# Side-chain swaps in a minibinder against a Flavisolibacter receiver domain

The target was a response regulator receiver domain-containing protein from Flavisolibacter, possibly represented here by a single domain.

Target sequence: MAKILVIDDDPDIRTVLNILLKKQGHLVDTASREEEVFEKITEFQPAIILLDVLLSGADGRMICQQVKANKETSHISVIMFSAHPGAAGKIDSYGADDFISKPVNTDSLISKIQNQLKLSN

The site included a largely hydrophobic helical face (I13, V16, L17, I19, L20), an acidic cluster (D8, D9, D10, D12, D52), and a loop running from K102 into the helix at T106.

The starting binder had 65 residues: MLRVRMYDIPESELPAFLAERGLPIVNEGGWWSYPDDSNRYYRYKKSKHDPNYVFIIILEFDPDQ

A model of the two together, with the target as the first chain:
């Protein structure tokens, strides 16, 4: 069980991941905009952030960089959703701990979360 | 158990994607069941990041949970 923050501006993705991850026994909160992210981090205290590269009006990679640059949040594992394979090639330079390229499936997502939880413990 | 697959494909490929799976064209934004499988649902809509792409979600519920 872990606290997972899902950051994506698509309500379908937020709804589906919220249900999926709660059925796996996790606590889940969601954010749709960059403005919400650090407030949600403070309030929810996630161990893992699932973060879309493409957010309306914002670049998810810059949010990842900010999370990793802040001493109080740098311990949080960030798994980024990559919309295109080319975007995945630069995710390491922003500090992401892992990435998920589309097509996304349940087994791959669960495995990557479990791997991050092992590394954090 | 809930299984999820998510796709981003060019809009021009949507008819073939649906035909390969025996799925009818439906209204965007709604959840629709597979014609021959009441445990699977699909939804698609224009991608909000690229208007030439369609975002597709397929859900599968395992009845033997």
């Amino acid at each position: 069980m872990a606290k997972i923050l899902v950051i994506d501006d698509d309500p379908d993705i937020r709804t589906v991941l919220n249900i999926l991850l709660k059925k796996q026994g996790h606590l889940v909160d969601t954010a749709s905009r960059e403005e919400e992210v650090f407030e949600k981090i403070t309030e929810f205290q996630p161990a893992i952030i699932l973060l879309d590269v493409l957010l309306s009006g914002a670049d998810g990679r810059m949010i990842c960089q900010q999370v990793k640059a802040n001493k109080e949040t740098s311990h949080i594992s960030v798994i980024m959703f990559s919309a295109h394979p080319g975007a995945a090639g630069k995710i390491d330079s922003y500090g992401a701990d892992d990435f998920i390229s589309k097509p996304v499936n349940t087994d791959s997502l669960i495995s990557k979360i479990q791997n991050q939880l092992k590394l954090s413990n | 158990m809930l299984r999820v697959r998510m796709y981003d494909i060019p809009e021009s490929e949507l008819p073939a994607f649906l035909a390969e799976r025996g799925l009818p064209i439906v209204n965007e934004g709604g959840w629709w069941s597979y014609p021959d499988d009441s445990n699977r649902y699909y939804r698609y809509k224009k991608s909000k990041h690229d208007p030439n792409y369609v975002f597709i979600i397929i859900l599968e519920f395992d009845p033997d949970q």

Its first strand lay against the helical face and made backbone hydrogen bonds with target V104 and T106. Its second offered positive charges to the acids, and its third added packing. Every structure and binding outcome described here was computed rather than measured.

## Variant 1: V4A and L59F

With V4A in the first strand and L59F in the third, the binder ranked lower than the start, which was retained. Both original residues had touched target V16. The variant could not be placed reliably, so its contacts offered no explanation.

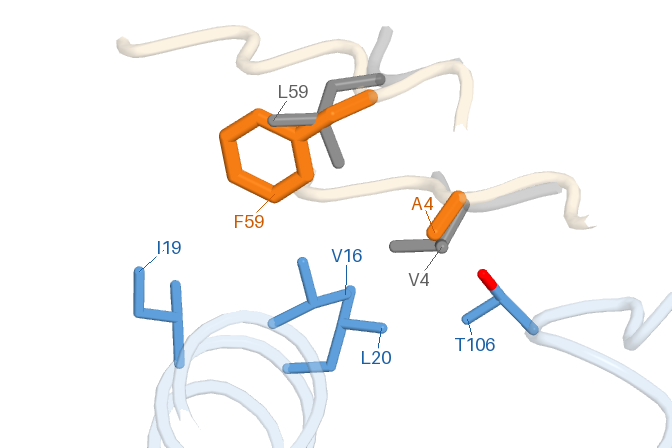
V4A and L59F near target V16, I19, L20 and T106, with old side chains gray, new ones orange and target residues blue. Only one of the repeated predictions is pictured each time, with dashes for its possible hydrogen bonds; the discussion ignores those that don't recur across predictions.

## Variant 2: R5E and D8E

The first-strand swaps R5E and D8E made binding more likely, by the model, and this design became the current lead. Binder R5 had rested against target N105, which E5 only grazed. E8 kept the salt bridge to target K102 and also reached A83. The longer acid may have fitted better, though neither swap was tested alone.

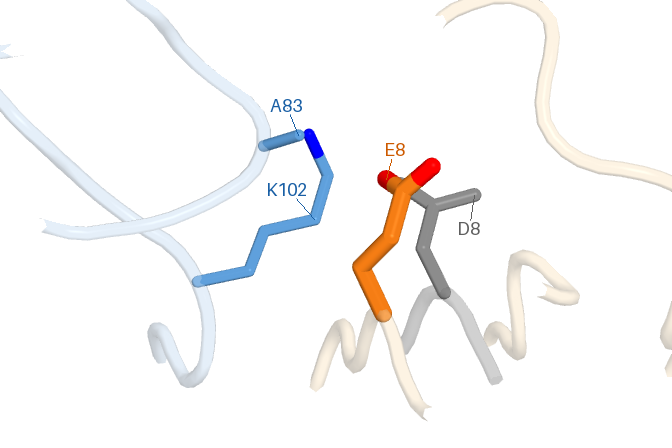
D8E beside target A83 and K102.

## Variant 3: L2F and H49Y

Adding L2F and H49Y raised the ranking, and both were carried forward. Binder F2 extended the leucine's packing on target I19 and L20 to V16 and K23. In a binder loop, Y49 kept the histidine's contacts with target L54 and A83, added V53 and hydrogen-bonded to D52. Together these gains apparently outweighed the loss of binder E8's salt bridge.

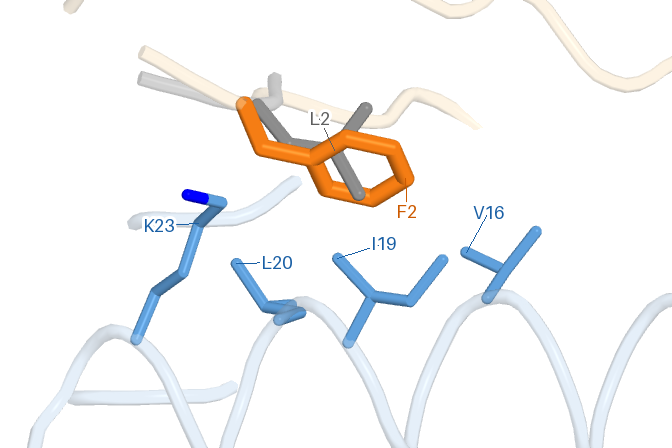
L2F with target V16, I19, L20 and K23.

## Variant 4: F2Y

F2Y alone ranked lower than the current lead. Where phenylalanine had lain along the target helix, tyrosine only brushed target L20 and T106. Its hydroxyl was probably costly to bury against that nonpolar surface.

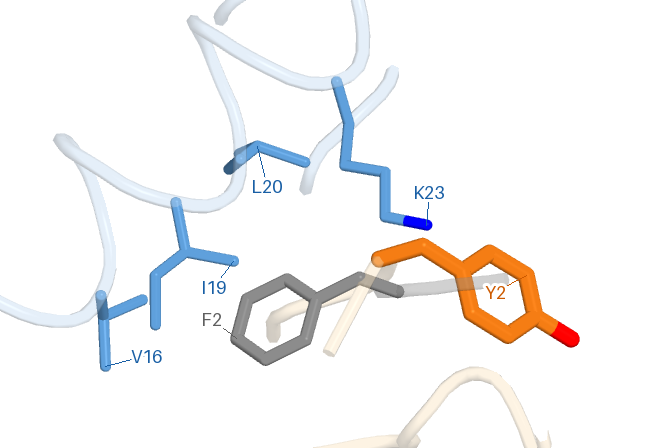
F2Y near target V16, I19, L20 and K23.

## Variant 5: F2K and E5M

A binder carrying F2K and E5M was less likely to bind, by the model. K2 gave up most of the ring's helix packing, while M5 settled against target N105. New contacts from binder M1 to target V16 and I19, and a salt bridge from binder D62 to target K23, seemingly did not compensate.

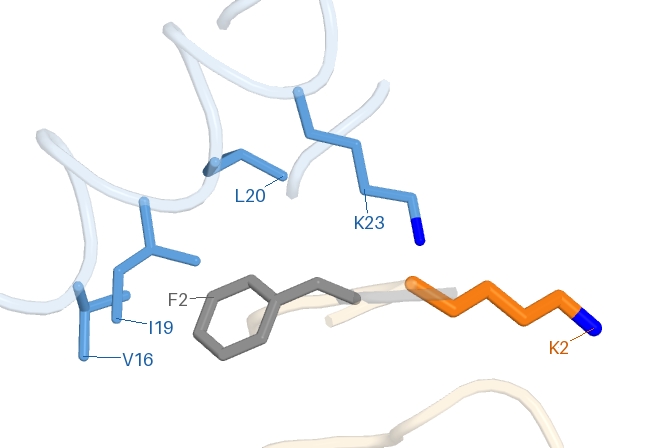
F2K alongside target V16, I19, L20 and K23.

## Variant 6: E8Y and K45R

Pairing E8Y with K45R sent the ranking far lower. Binder Y8 traded packing on target K102 for H84, although it made a backbone hydrogen bond with K102. In the second strand, R45 preserved the salt bridges to target D10 and D12, but nearby binder K48 lost its own to target D8 and D52. Either disturbance could have mattered.

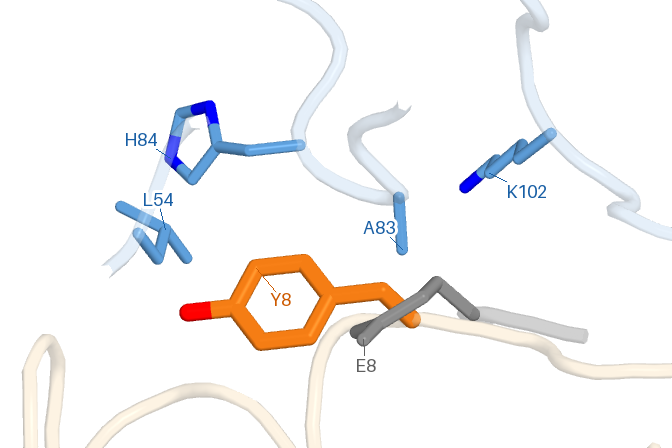
E8Y among target L54, A83, H84 and K102.

## Variant 7: R3G and E8Q

R3G with E8Q ranked lower. Binder R3 had packed against target T106 and paired with D107, whereas glycine hardly reached T106. Q8 held target A83 but left K102. Lost charge attraction and a more flexible strand were both plausible costs.

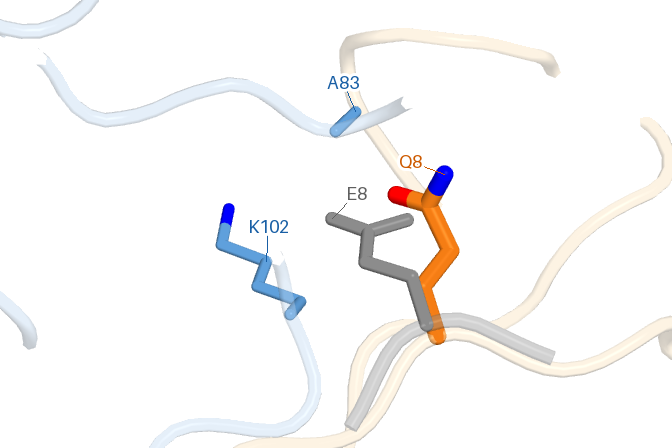
E8Q next to target A83 and K102.

## Variant 8: R3A and F55Y

The model judged R3A with F55Y less likely to bind. Alanine also removed the salt bridge to target D107, a possible shared cause with the previous variant. In the third strand, Y55 touched target I13 and K102 as phenylalanine had. Binder E8 regained its salt bridge, while I57 lost contact with target D12.

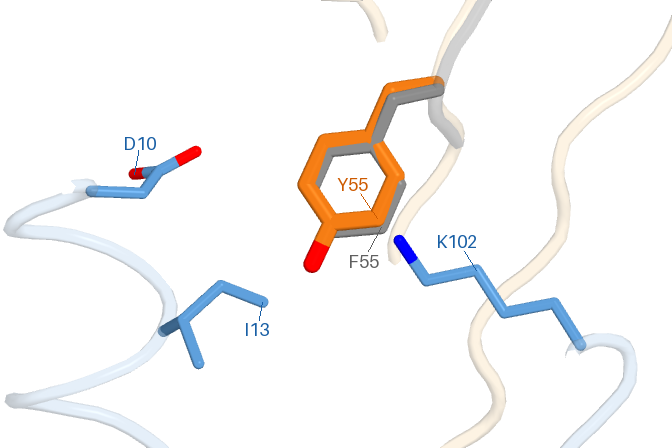
F55Y with target D10, I13 and K102.

## Variant 9: R43K

The single second-strand swap R43K ranked higher and became the current lead. Lysine, like arginine, packed against target D12 and formed a salt bridge with it, and binder M6 lost contact with target I13. These contacts did not explain the gain.

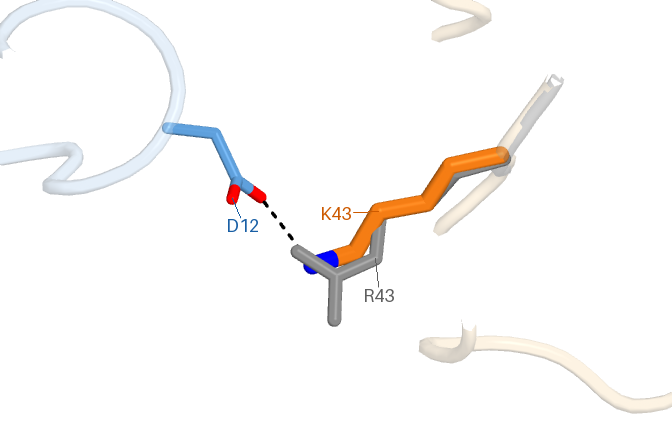
R43K beside target D12.

## Variant 10: E8F and K43E

E8F and K43E together made binding far less likely, by the model. Binder E43 replaced a salt bridge with a negative charge near target D12, which was probably repulsive. F8 exchanged target K102 for H84, and binder K48 lost its salt bridges to target D8 and D9.

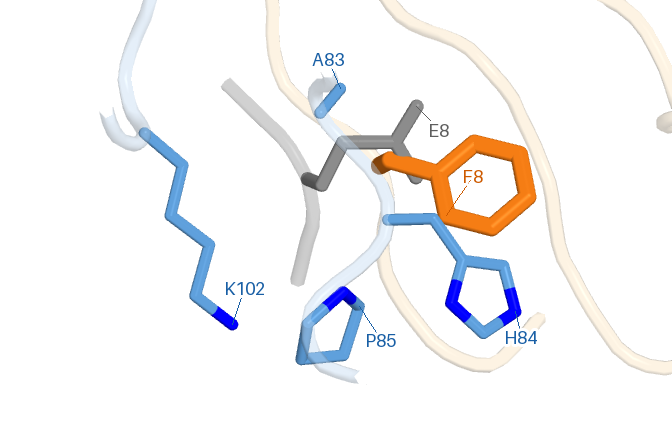
E8F near target A83, H84, P85 and K102.

## Variant 11: M6Q and E8A

The M6Q and E8A variant ranked far lower. Binder M6 had packed against target K102 and V104, and E8 against target A83 and K102, but no dependable binding arrangement remained. Making one side chain polar while shortening the other may have unseated the first strand.

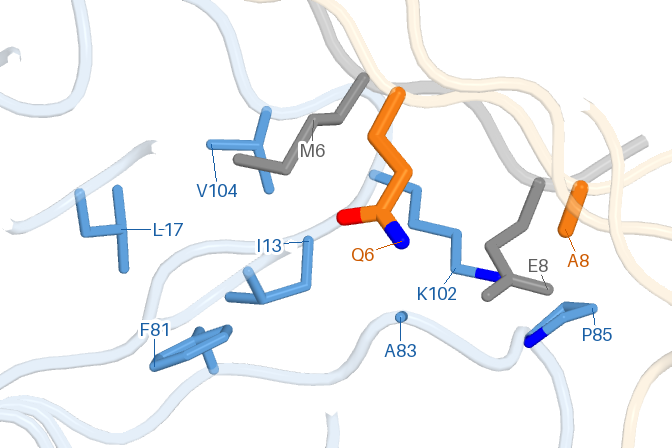
M6Q and E8A amid target I13, L17, A83, K102 and V104.

## Variant 12: V4F and F55L

With V4F and F55L, the design ranked higher and took over as the current lead. Binder V4 had packed only against target V16. F4 also reached target L17, L20, V104, N105, T106 and L109, keeping the backbone hydrogen bonds to T106. The smaller L55 kept target K102 but released I13, while binder M6 picked up target I13 and V16. The ring plausibly filled the space between the two helices, though its contribution was not isolated.

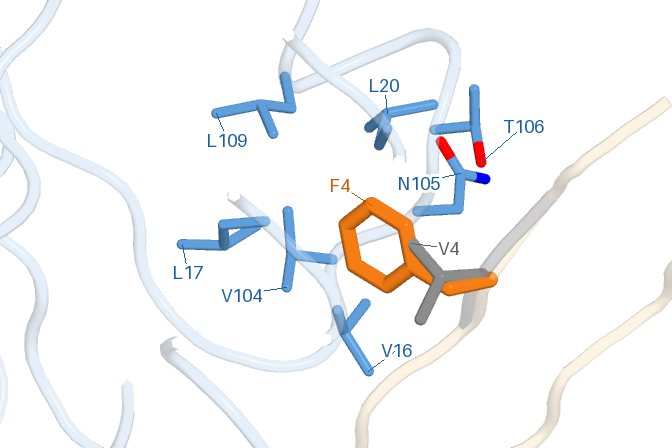
V4F among target V16, L17, L20, V104, T106 and L109.

## Variant 13: M6F and Y42L

Combining M6F with Y42L left the binder far less likely to bind, by the model. F6 gained target L17, but binder positions 6, 8 and 55 all stopped packing against target K102. Binder position 42, in the second strand, had no consistent target contact before or after, so any effect there was presumably indirect.

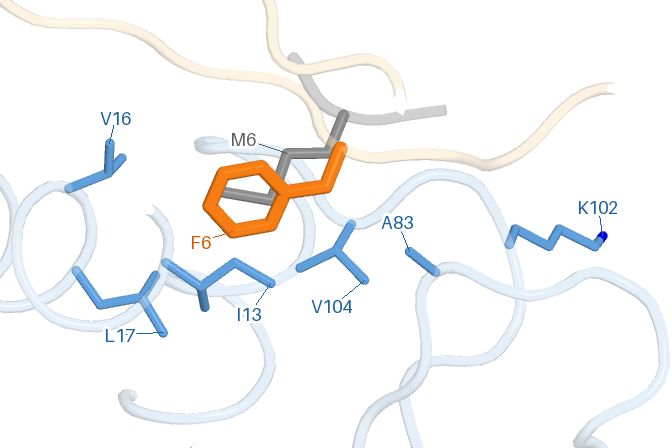
M6F with target I13, V16, L17, K102 and V104.

## Variant 14: F4H and L59S

F4H plus L59S ranked far lower. The model could not settle on a placement for this binder. Both swaps put polar groups where nonpolar ones had covered target V16 and its surroundings, probably undermining the hydrophobic packing.

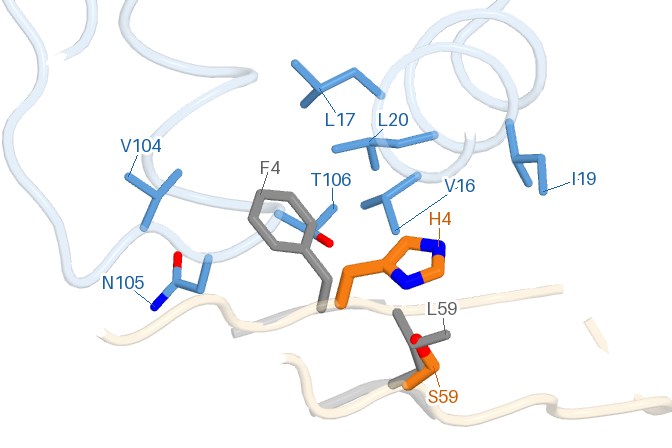
F4H and L59S near target V16, L17, I19, L20 and T106.

## Variant 15: M6F and L59V

M6F with L59V ranked about level with the current lead, which stayed in place. Binder F6 kept methionine's contacts, this time including target K102, and added L17. V59 still touched target V16. Phenylalanine could therefore be tolerated at position 6, suggesting that Y42L, alone or in combination, contributed to the drop in variant 13.

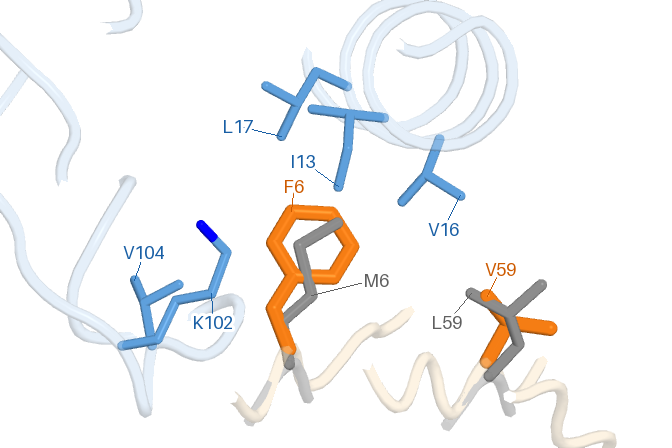
M6F and L59V beside target I13, V16, L17, K102 and V104.

## Variant 16: L55Y and L59M

After the third-strand swaps L55Y and L59M, binding was far less likely, by the model. Binder Y55 added target I13, but M59 no longer held target V16, and R3 stopped packing against target T106. These modest changes did not fully explain so large a drop.

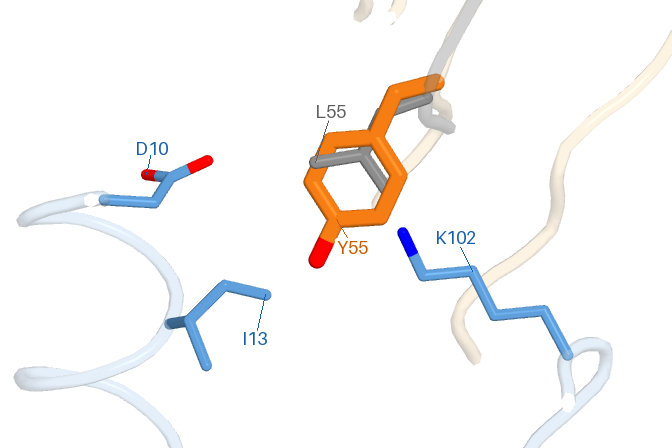
L55Y alongside target D10, I13 and K102.

## Variant 17: R3H and F4Y

The ranking fell far lower with R3H and F4Y. Binder H3 lost the salt bridge to target D107 and only skimmed T106. Y4 kept the backbone hydrogen bonds but lost target L17 and V104, perhaps because its hydroxyl resisted burial.

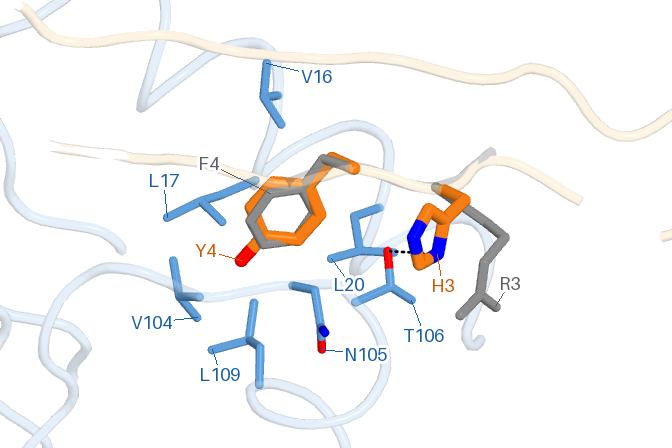
F4Y and R3H with target V16, L17, L20, V104, T106 and L109.

## The design with L2F, V4F, R5E, D8E, R43K, H49Y and F55L

Variant 12 was the best overall and ranked far higher than the start. Its interface was confidently predicted and included the salt bridge from binder E8 to target K102.

Final sequence: MFRFEMYEIPESELPAFLAERGLPIVNEGGWWSYPDDSNRYYKYKKSKYDPNYVLIIILEFDPDQ

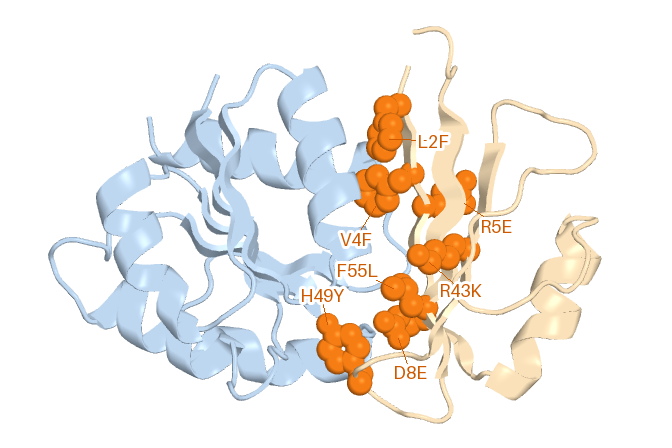
The whole final complex, with the target pale blue, the binder pale orange and side chains differing from the start as orange spheres.

## What the predictions favored

The predictions favored a binder strand hydrogen-bonded to the backbone of target V104 and T106, with nonpolar side chains facing the helices: phenylalanine at positions 2 and 4, and methionine or possibly phenylalanine at 6. Binder L55 and L59 supplied aliphatic packing alongside.

Around that core, they favored complementary charges: binder R3 by target D107, E8 by target K102, and K43, K45 and K48 against the target's acidic cluster. Binder Y49 added packing and a hydrogen bond to target D52.

Because most swaps came in pairs, the clearest single preferences were phenylalanine over tyrosine at binder position 2 and lysine over arginine at 43. With less certainty, the predictions argued against polar groups at binder positions 4, 6, 55 and 59, aromatic rings at 8, an acid at 43, and replacing R3 or Y42.